# Reshaping a helical minibinder against a DUF4363 family protein

The starting design was a three-helix minibinder of 66 residues, modelled against a DUF4363 family protein from Trueperella pecoris.

Target sequence: MDVQAWKAWLMAFAAIMGFAAGLANDRTDWKAYAQQLVNTRNEALVSGDWETLAALTIEESAARAEDARLIEWMKRNDVNVEAVSTQIVSVDVVSRRGPVLDVVSHQRGAYLAGDEGSHTGDRLCRRWYLNEGRLEEIRPCQDE

Starting binder sequence: MSEEEKEYRREVRERYRRYMKEAEKELEGLPEEEKRRRARKIVVIVSAQEPGVGFMELLEELEEEE

Here is the predicted structure of the unmutated complex.
Amino acid sequence: MDVQAWKAWLMAFAAIMGFAAGLANDRTDWKAYAQQLVNTRNEALVSGDWETLAALTIEESAARAEDARLIEWMKRNDVNVEAVSTQIVSVDVVSRRGPVLDVVSHQRGAYLAGDEGSHTGDRLCRRWYLNEGRLEEIRPCQDE
Amino acid sequence: MSEEEKEYRREVRERYRRYMKEAEKELEGLPEEEKRRRARKIVVIVSAQEPGVGFMELLEELEEEE
Repeated sequence: MDVQAWKAWLMAFAAIMGFAAGLANDRTDWKAYAQQLVNTRNEALVSGDWETLAALTIEESAARAEDARLIEWMKRNDVNVEAVSTQIVSVDVVSRRGPVLDVVSHQRGAYLAGDEGSHTGDRLCRRWYLNEGRLEEIRPCQDE
Repeated sequence: MSEEEKEYRREVRERYRRYMKEAEKELEGLPEEEKRRRARKIVVIVSAQEPGVGFMELLEELEEEE
């Protein structure tokens, strides 16, 4: 197991649990929280670290199942991720219970190993259903 | 299937196809089968950074269509 991935996971998890344990939604910087969560997730994808990915999701949840399928697909196809970056653009709190967040993000660059070019993705809006500081489900945002 | 889910699947399909075209353009010069294989890996990784529910199922459907 990569020590850097564990350190990143532990730091992200401790920050998440600290904020979530307090449940002080009015004082939580949800943009910073979301940014740390995607940073940790992307580092885990780069290292193929299922244990770290699992720590970001609720057991037996839809989010956990999607990540499990992704890892299976990556293993089956011998996919290596060299660098991925996700920028959180904005976060709106839809419900303080959970909470439920509308997260706008912009994906930047992704590489396969080697001299492949980088890609810049679109802005995406996703509704995150959190539970105990972890992702339980991700759905599309509703129309604005 | 809800209307929101139908719209999500349409968005994912459209984005997948657009990203495939972009990736294949960057990989011009490779044999056609290798170009498509590599482009698919790039697109899946870019798209999977924030996967919504049902994304991997849809990806597998798209792969079978090809």

The binder's first helix lay along a charged patch, where Glu11 and Arg18 formed salt bridges with target Arg126 and Asp122, and Arg15 rested on target Leu124. From its second helix, Val44, Ile45 and Ala48 met target Trp73, Val79, Val81 and Leu70, while Gln49 and Glu50 hydrogen-bonded to target strands. Met56, in its third helix, leaned on target Arg69, Leu70 and Trp73.

Every structure here was predicted, and every verdict on binding was computed from those models rather than measured. Each step made replacements in the best design so far, the incumbent.

## Glu11Tyr + Glu63Leu

Against the incumbent, Glu11Tyr + Glu63Leu was predicted to leave binding about unchanged. Binder position 11 traded its salt bridge with target Arg126 for packing on target Leu124, and Leu63 lay against target Trp73 where the glutamate had hydrogen-bonded. Nonpolar contact may have compensated for the lost polar bonds. The starting design stayed.

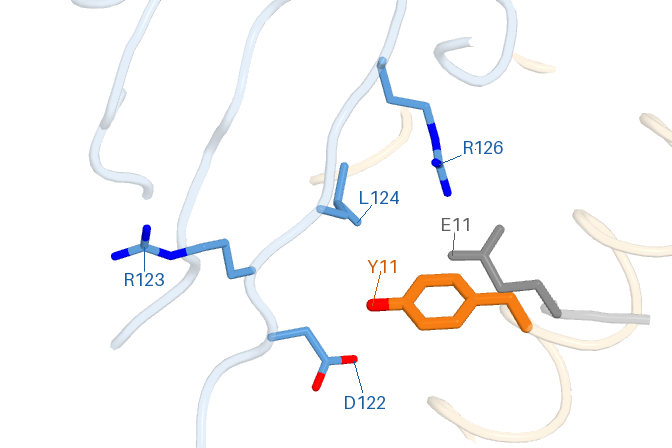
Glu11Tyr beside target Asp122, Arg123, Leu124 and Arg126, with the old side chain gray, the new one orange and target residues blue. The close-ups each come from a single predicted structure, whose polar contacts are dashed; the text counts only contacts that most of the models share.

## Arg15Phe + Phe55Tyr

Swapping in Arg15Phe + Phe55Tyr gave a far weaker predicted binder, and the pair was dropped. The binder's Arg15 had covered target Leu124 despite the like charge of target Arg126 nearby, while its Phe55 only grazed target Glu66. No reliable placement emerged for the variant, so the contacts could not show which replacement did the damage.

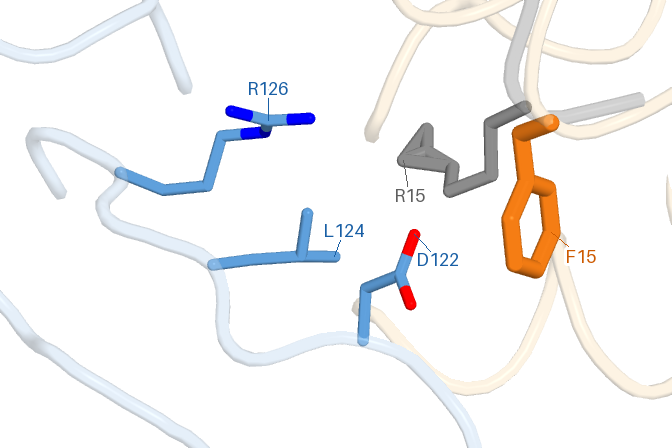
Arg15Phe with target Asp122, Leu124 and Arg126.

## Arg18Gln + Ala48Met

The binder with Arg18Gln + Ala48Met was expected to bind far less avidly than the incumbent and was discarded. Its docking was too uncertain to read. Glutamine could not reproduce Arg18's salt bridge to target Asp122, and methionine may have been too long where Ala48 had sat against target Leu70.

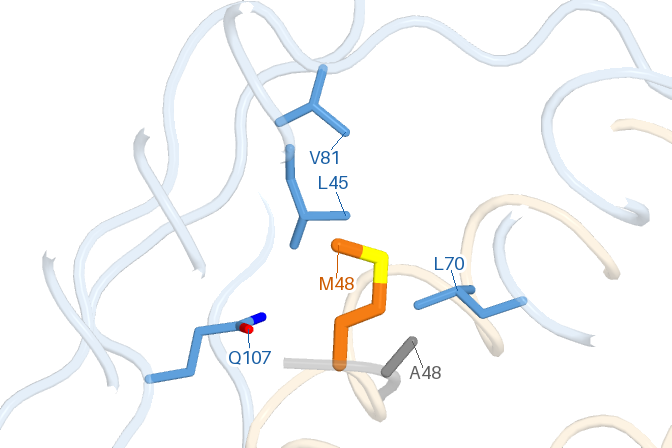
Ala48Met among target Leu45, Leu70, Val81 and Gln107.

## Pro51Lys + Glu60Gln

Pro51Lys + Glu60Gln was predicted to make an essentially equivalent binder, so the incumbent stood. The binder's proline had touched target Arg41, and the longer lysine also reached target Val38, Trp128 and Ile138. Against that, binder position 60 lost its salt bridge to target Arg76, and Ala48 its backbone hydrogen bond to target Arg41. Gains and losses perhaps cancelled.

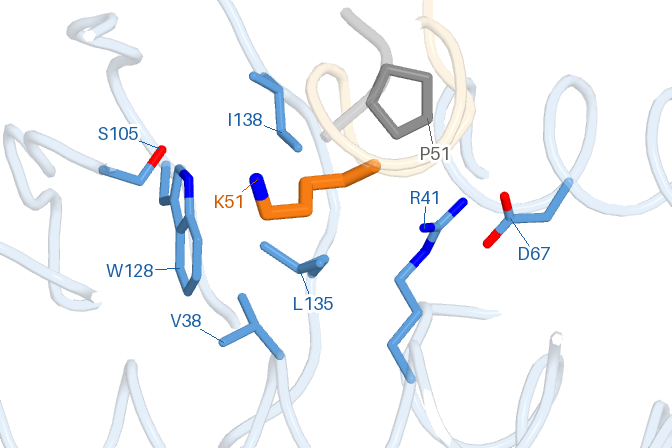
Pro51Lys with target Val38, Arg41, Trp128, Ile138 and their neighbours.

## Glu11Gln + Val44Lys

Swapping in Glu11Gln + Val44Lys weakened predicted binding, and neither was kept. The binder's Gln11 lost the bridge to target Arg126 and, unlike the earlier tyrosine, found nothing in exchange. Lys44 still lay on target Trp73, but brought a charge to a contact that valine had kept nonpolar. Either could have contributed.

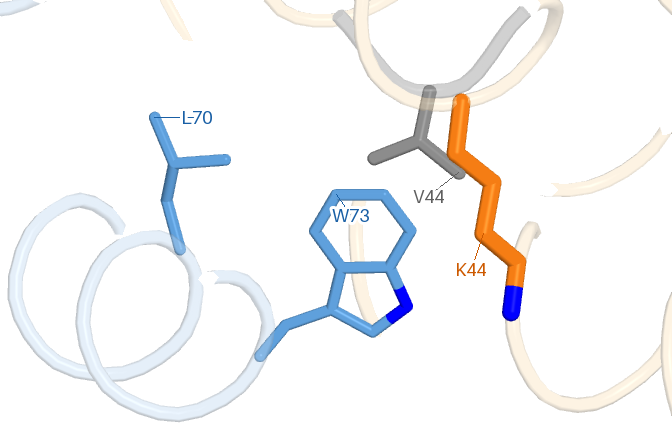
Val44Lys next to target Leu70 and Trp73.

## Glu50Arg + Gly52Met + Glu63His

With Glu50Arg + Gly52Met + Glu63His, the binder was computed to hold the target about as avidly as the incumbent, which remained. The pose shifted. Binder position 50 left its hydrogen bond with target Ser105 to pack on target Trp128, Ile138 and the like-charged Arg41. Met52 covered target Ile138, Arg139 and Pro140, where glycine had offered little, and His63 lost hold of target Trp73. Repulsion and lost bonds may have offset the added packing.

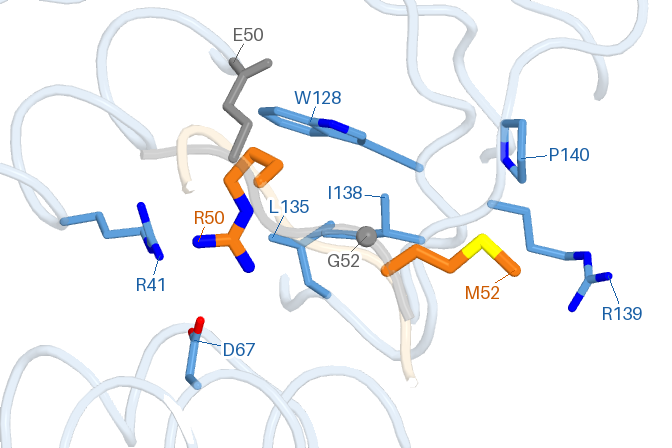
Glu50Arg and Gly52Met near target Arg41, Trp128, Ile138, Arg139 and Pro140.

## Arg15Asn + Arg18Asn + Gln49Tyr

Against the incumbent, Arg15Asn + Arg18Asn + Gln49Tyr left a poorer predicted binder and was rejected. Neither asparagine held target Leu124 or Asp122 as the arginines had, and the binder's Glu11 lost its salt bridge too. Tyr49 kept a backbone bond to target Arg41 but none of the glutamine's contacts with target Val84, Thr86 and Gln107. Two parts of the interface had thinned at once.

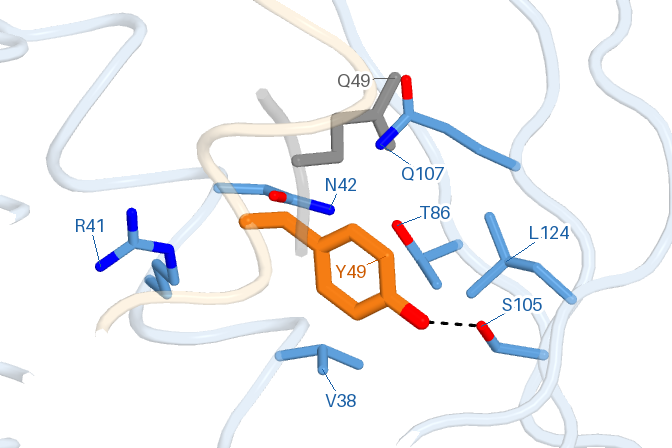
Gln49Tyr with target Arg41, Thr86, Gln107 and surrounding residues.

## Arg15Ala + Gln49Asp

Introducing Arg15Ala + Gln49Asp was expected to make a much weaker binder, with no trustworthy pose, and the incumbent stayed. Alanine removed most of the side chain that had covered target Leu124. Aspartate, shorter than glutamine and charged, plausibly fitted poorly beside target Val84 and Thr86.

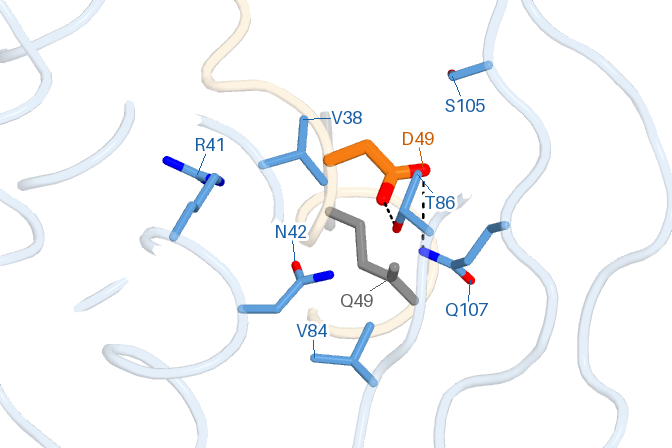
Gln49Asp with target Arg41, Val84, Thr86, Gln107 and nearby residues.

## Arg40Val + Glu50Tyr

The binder carrying Arg40Val + Glu50Tyr was predicted to bind far less avidly and was set aside. Its Arg40 and Glu50 had hydrogen-bonded to target Asn77 and Ser105, and the variant could not be placed with confidence. Both bonds had vanished in earlier steps without a net penalty, so their loss alone seemed an insufficient explanation.

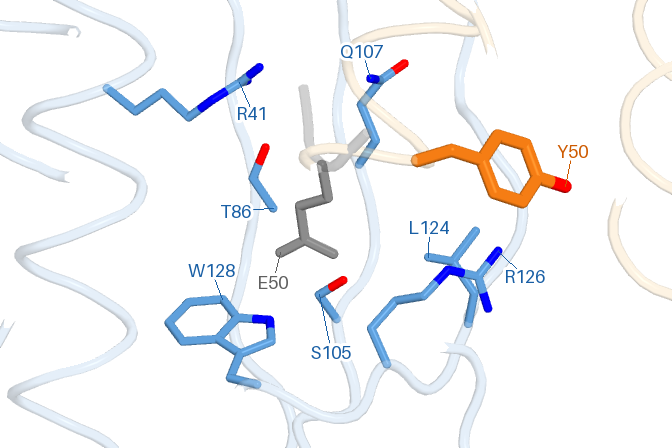
Glu50Tyr near target Arg41, Ser105, Arg126 and Trp128.

## Glu4Asp + Glu60Asp

Glu4Asp + Glu60Asp left predicted binding about where it was and was not adopted. Binder position 4 only brushed the region of target Gln142 with either acid, and position 60 moved its salt bridge from target Arg76 to Arg69. Shortening these side chains while keeping their charge appeared to matter little.

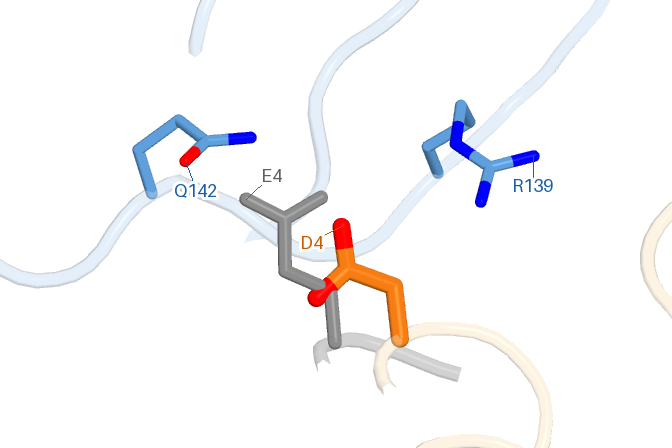
Glu4Asp beside target Arg139 and Gln142.

## Glu50Gln + Val53Ile + Glu63Gly

Swapping in Glu50Gln + Val53Ile + Glu63Gly produced a stronger predicted binder, which became the incumbent. Binder position 50 switched its hydrogen bond from target Ser105 to Arg126. In the binder's loop, Ile53 packed on target Ile138 and Arg139, whereas valine had touched target Glu137 and paired backbones with Ile138. Gly63 gave up the bond to target Trp73. The neutral amide and larger loop residue may have fitted better, though neither was tested alone.

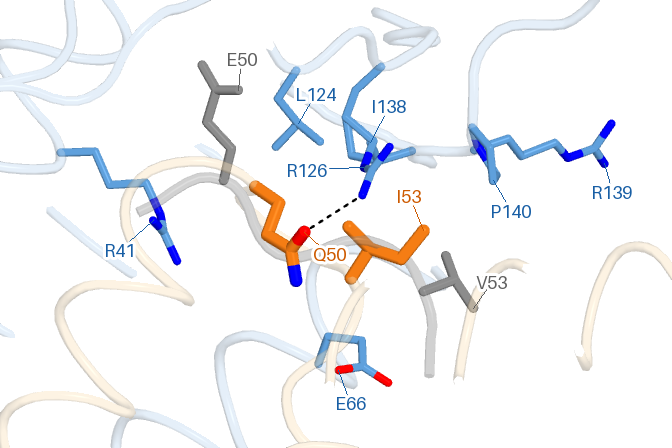
Glu50Gln and Val53Ile with target Arg41, Arg126, Ile138, Arg139 and their neighbours.

## Arg40Ile + Gln50Trp

With Arg40Ile + Gln50Trp, the binder was expected to bind much less avidly than the new incumbent, which stayed. Ile40 retained target Trp73 but lost Asn77 and Val79. Trp50 abandoned target Arg126 and lodged among target Leu37, Val38, Arg41, Leu56, Trp128, Leu135 and Ile138, with a hydrogen bond to Asp67. The pose shifted, and the binder's Glu11 and Arg15 lost their holds on target Arg126 and Leu124. Filling that pocket may have pried the first helix loose.

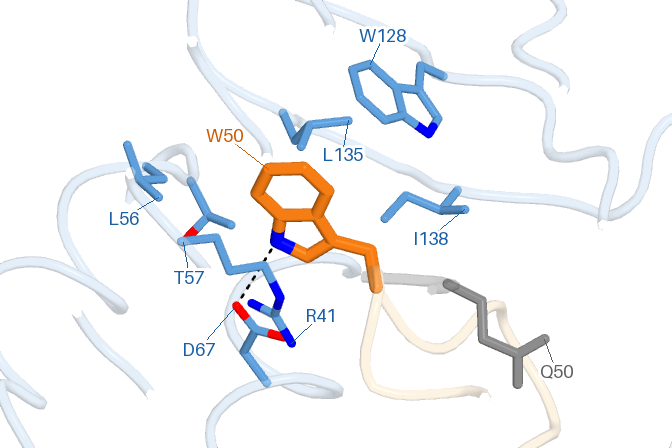
Gln50Trp among target Arg41, Leu56, Asp67, Trp128, Leu135 and Ile138.

## Ile42Arg + Met56Phe

Against the incumbent, Ile42Arg + Met56Phe was predicted to leave a better binder, and both were carried forward. The binder's Ile42 had made no lasting contact, whereas arginine formed a salt bridge with Asp115 in a target loop and lay on Gly117. Met56 by then touched only target Arg69, and phenylalanine spread across Arg69, Leu70 and Trp73, a surface well suited to an aromatic ring. As the pose shifted, the binder's Arg15 also bridged to target Asp122. The credit could not be divided.

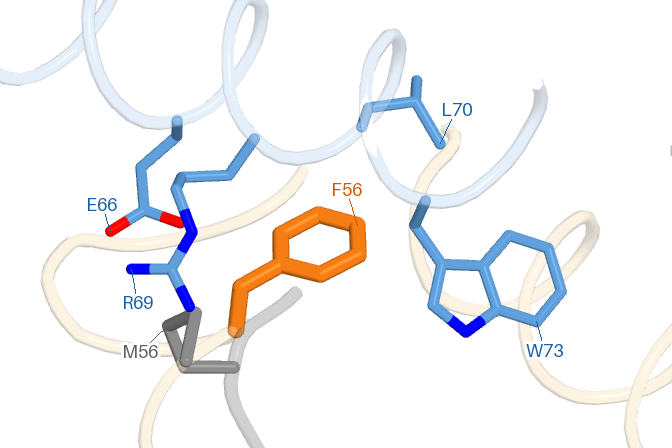
Met56Phe against target Glu66, Arg69, Leu70 and Trp73.

## Pro51Asn + Gly63Glu

Swapping in Pro51Asn + Gly63Glu strengthened predicted binding again and gave a new incumbent. The binder's proline, by then resting on target Glu66, gave way to an amide that hydrogen-bonded to target Arg126, and its Gln49 gained a bond to target Arg41. Position 63, back to its original glutamate, made no steady contact before or after. That pointed toward Asn51, although glutamate may also have steadied the third helix relative to glycine.

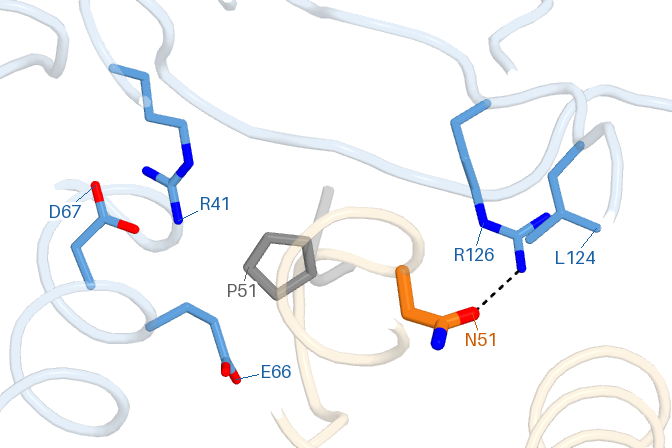
Pro51Asn with target Arg41, Glu66, Asp67, Leu124 and Arg126.

## Arg15Ile + Glu26Lys + Arg38Val

The binder with Arg15Ile + Glu26Lys + Arg38Val was computed to bind far less avidly and was dropped. Ile15 forfeited the salt bridge to target Asp122 and scarcely reached Leu124, and the binder's Tyr19 came away from target Gly121 and Asp122. Binder positions 26 and 38 had only skimmed the target, so losing Arg15 was the likeliest cause.

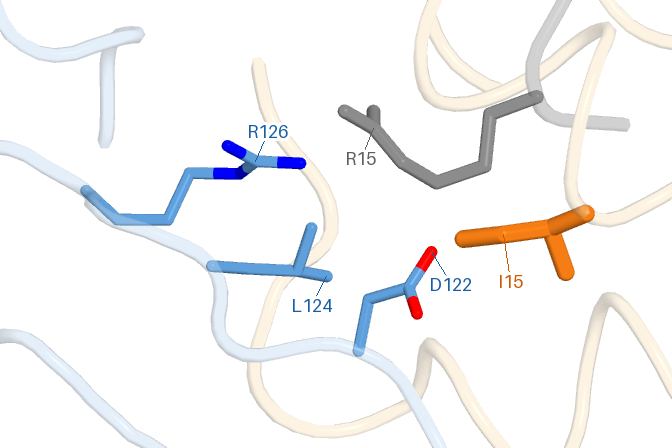
Arg15Ile near target Asp122, Leu124 and Arg126.

## Ile45Tyr + Ile53Arg + Phe56Tyr

Ile45Tyr + Ile53Arg + Phe56Tyr was predicted to leave a far poorer binder, and the incumbent held. The binder's Ile45 had nestled among target Trp73, Met74, Val79 and Leu112, but tyrosine kept only Leu112, turning toward Val81 and Ala110. Position 53 exchanged packing on target Ala62 for a positive charge near target Arg139. Tyr56 kept the phenylalanine's partners, so the contacts cast more suspicion on the other two.

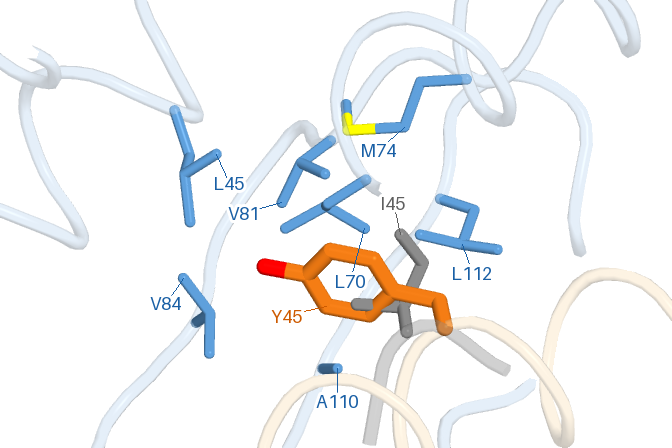
Ile45Tyr among target Met74, Val81, Ala110, Leu112 and nearby residues.

## Glu11Arg + Tyr19Arg + Val46Met

Introducing Glu11Arg + Tyr19Arg + Val46Met made a much weaker predicted binder, and the set was rejected. Arg11 lost the bridge to target Arg126 and turned to target Glu144. Arg19 bridged to target Asp122 but surrendered the tyrosine's packing along target His119, Gly121 and Asp122. Met46 kept the valine's contacts with target Gln107 and His119 and added Thr120. Extra positive charge on an already arginine-rich helix may have been a poor trade.

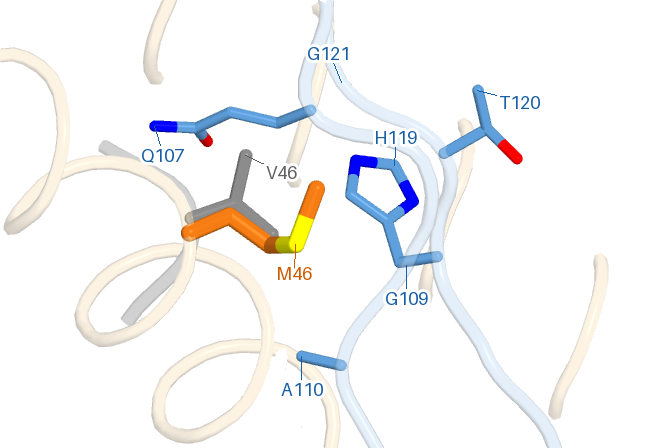
Val46Met with target Gln107, His119, Thr120 and adjacent residues.

## The final design and what the target wants

The best design carried Ile42Arg + Glu50Gln + Pro51Asn + Val53Ile + Met56Phe. It was predicted to bind far better than the start, with a confidently modelled interface.

Final binder sequence: MSEEEKEYRREVRERYRRYMKEAEKELEGLPEEEKRRRARKRVVIVSAQQNGIGFFELLEELEEEE

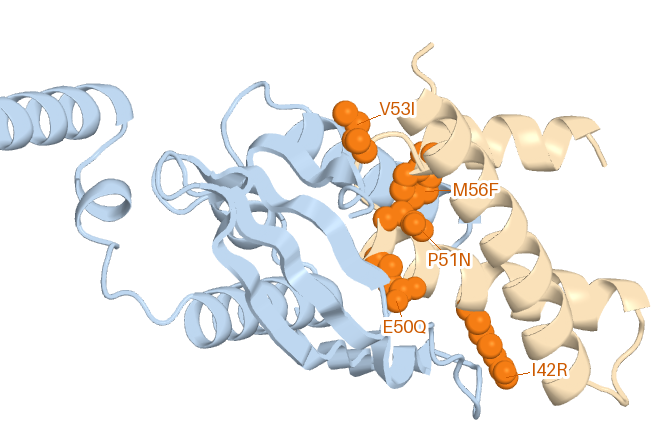
The final complex, with the target pale blue, the binder pale orange and the side chains that differ from the start as orange spheres.

Because replacements always came in groups, the preferences at single positions remained inferences. On the binder's first helix, the predictions favored Arg15 and Arg18 facing target Asp122, Tyr19 lying along target His119 to Asp122, and Glu11 opposite target Arg126, though tyrosine was tolerated there. Every variant lacking Arg15 fared worse.

On the target's hydrophobic face around Leu70, Trp73 and Val79, they favored compact nonpolar side chains at binder positions 44, 45 and 48, with phenylalanine at 56. Binder Arg42 suited target Asp115, and isoleucine suited binder loop position 53. At the end of the second helix, the preference was for neutral amides: Gln49 bonded to target Arg41 and Asn42, Gln50 to the backbone of target Asp122, and Asn51 to target Arg126. Binder positions 4, 60 and 63 appeared forgiving.

The predictions weighed against large aromatics at binder positions 45, 49 and 50, extra bulk at 48, and positive charge at 11, 19, 44 or 53. They also gave no reward for filling the pocket by target Trp128, least of all when the first helix lost its hold.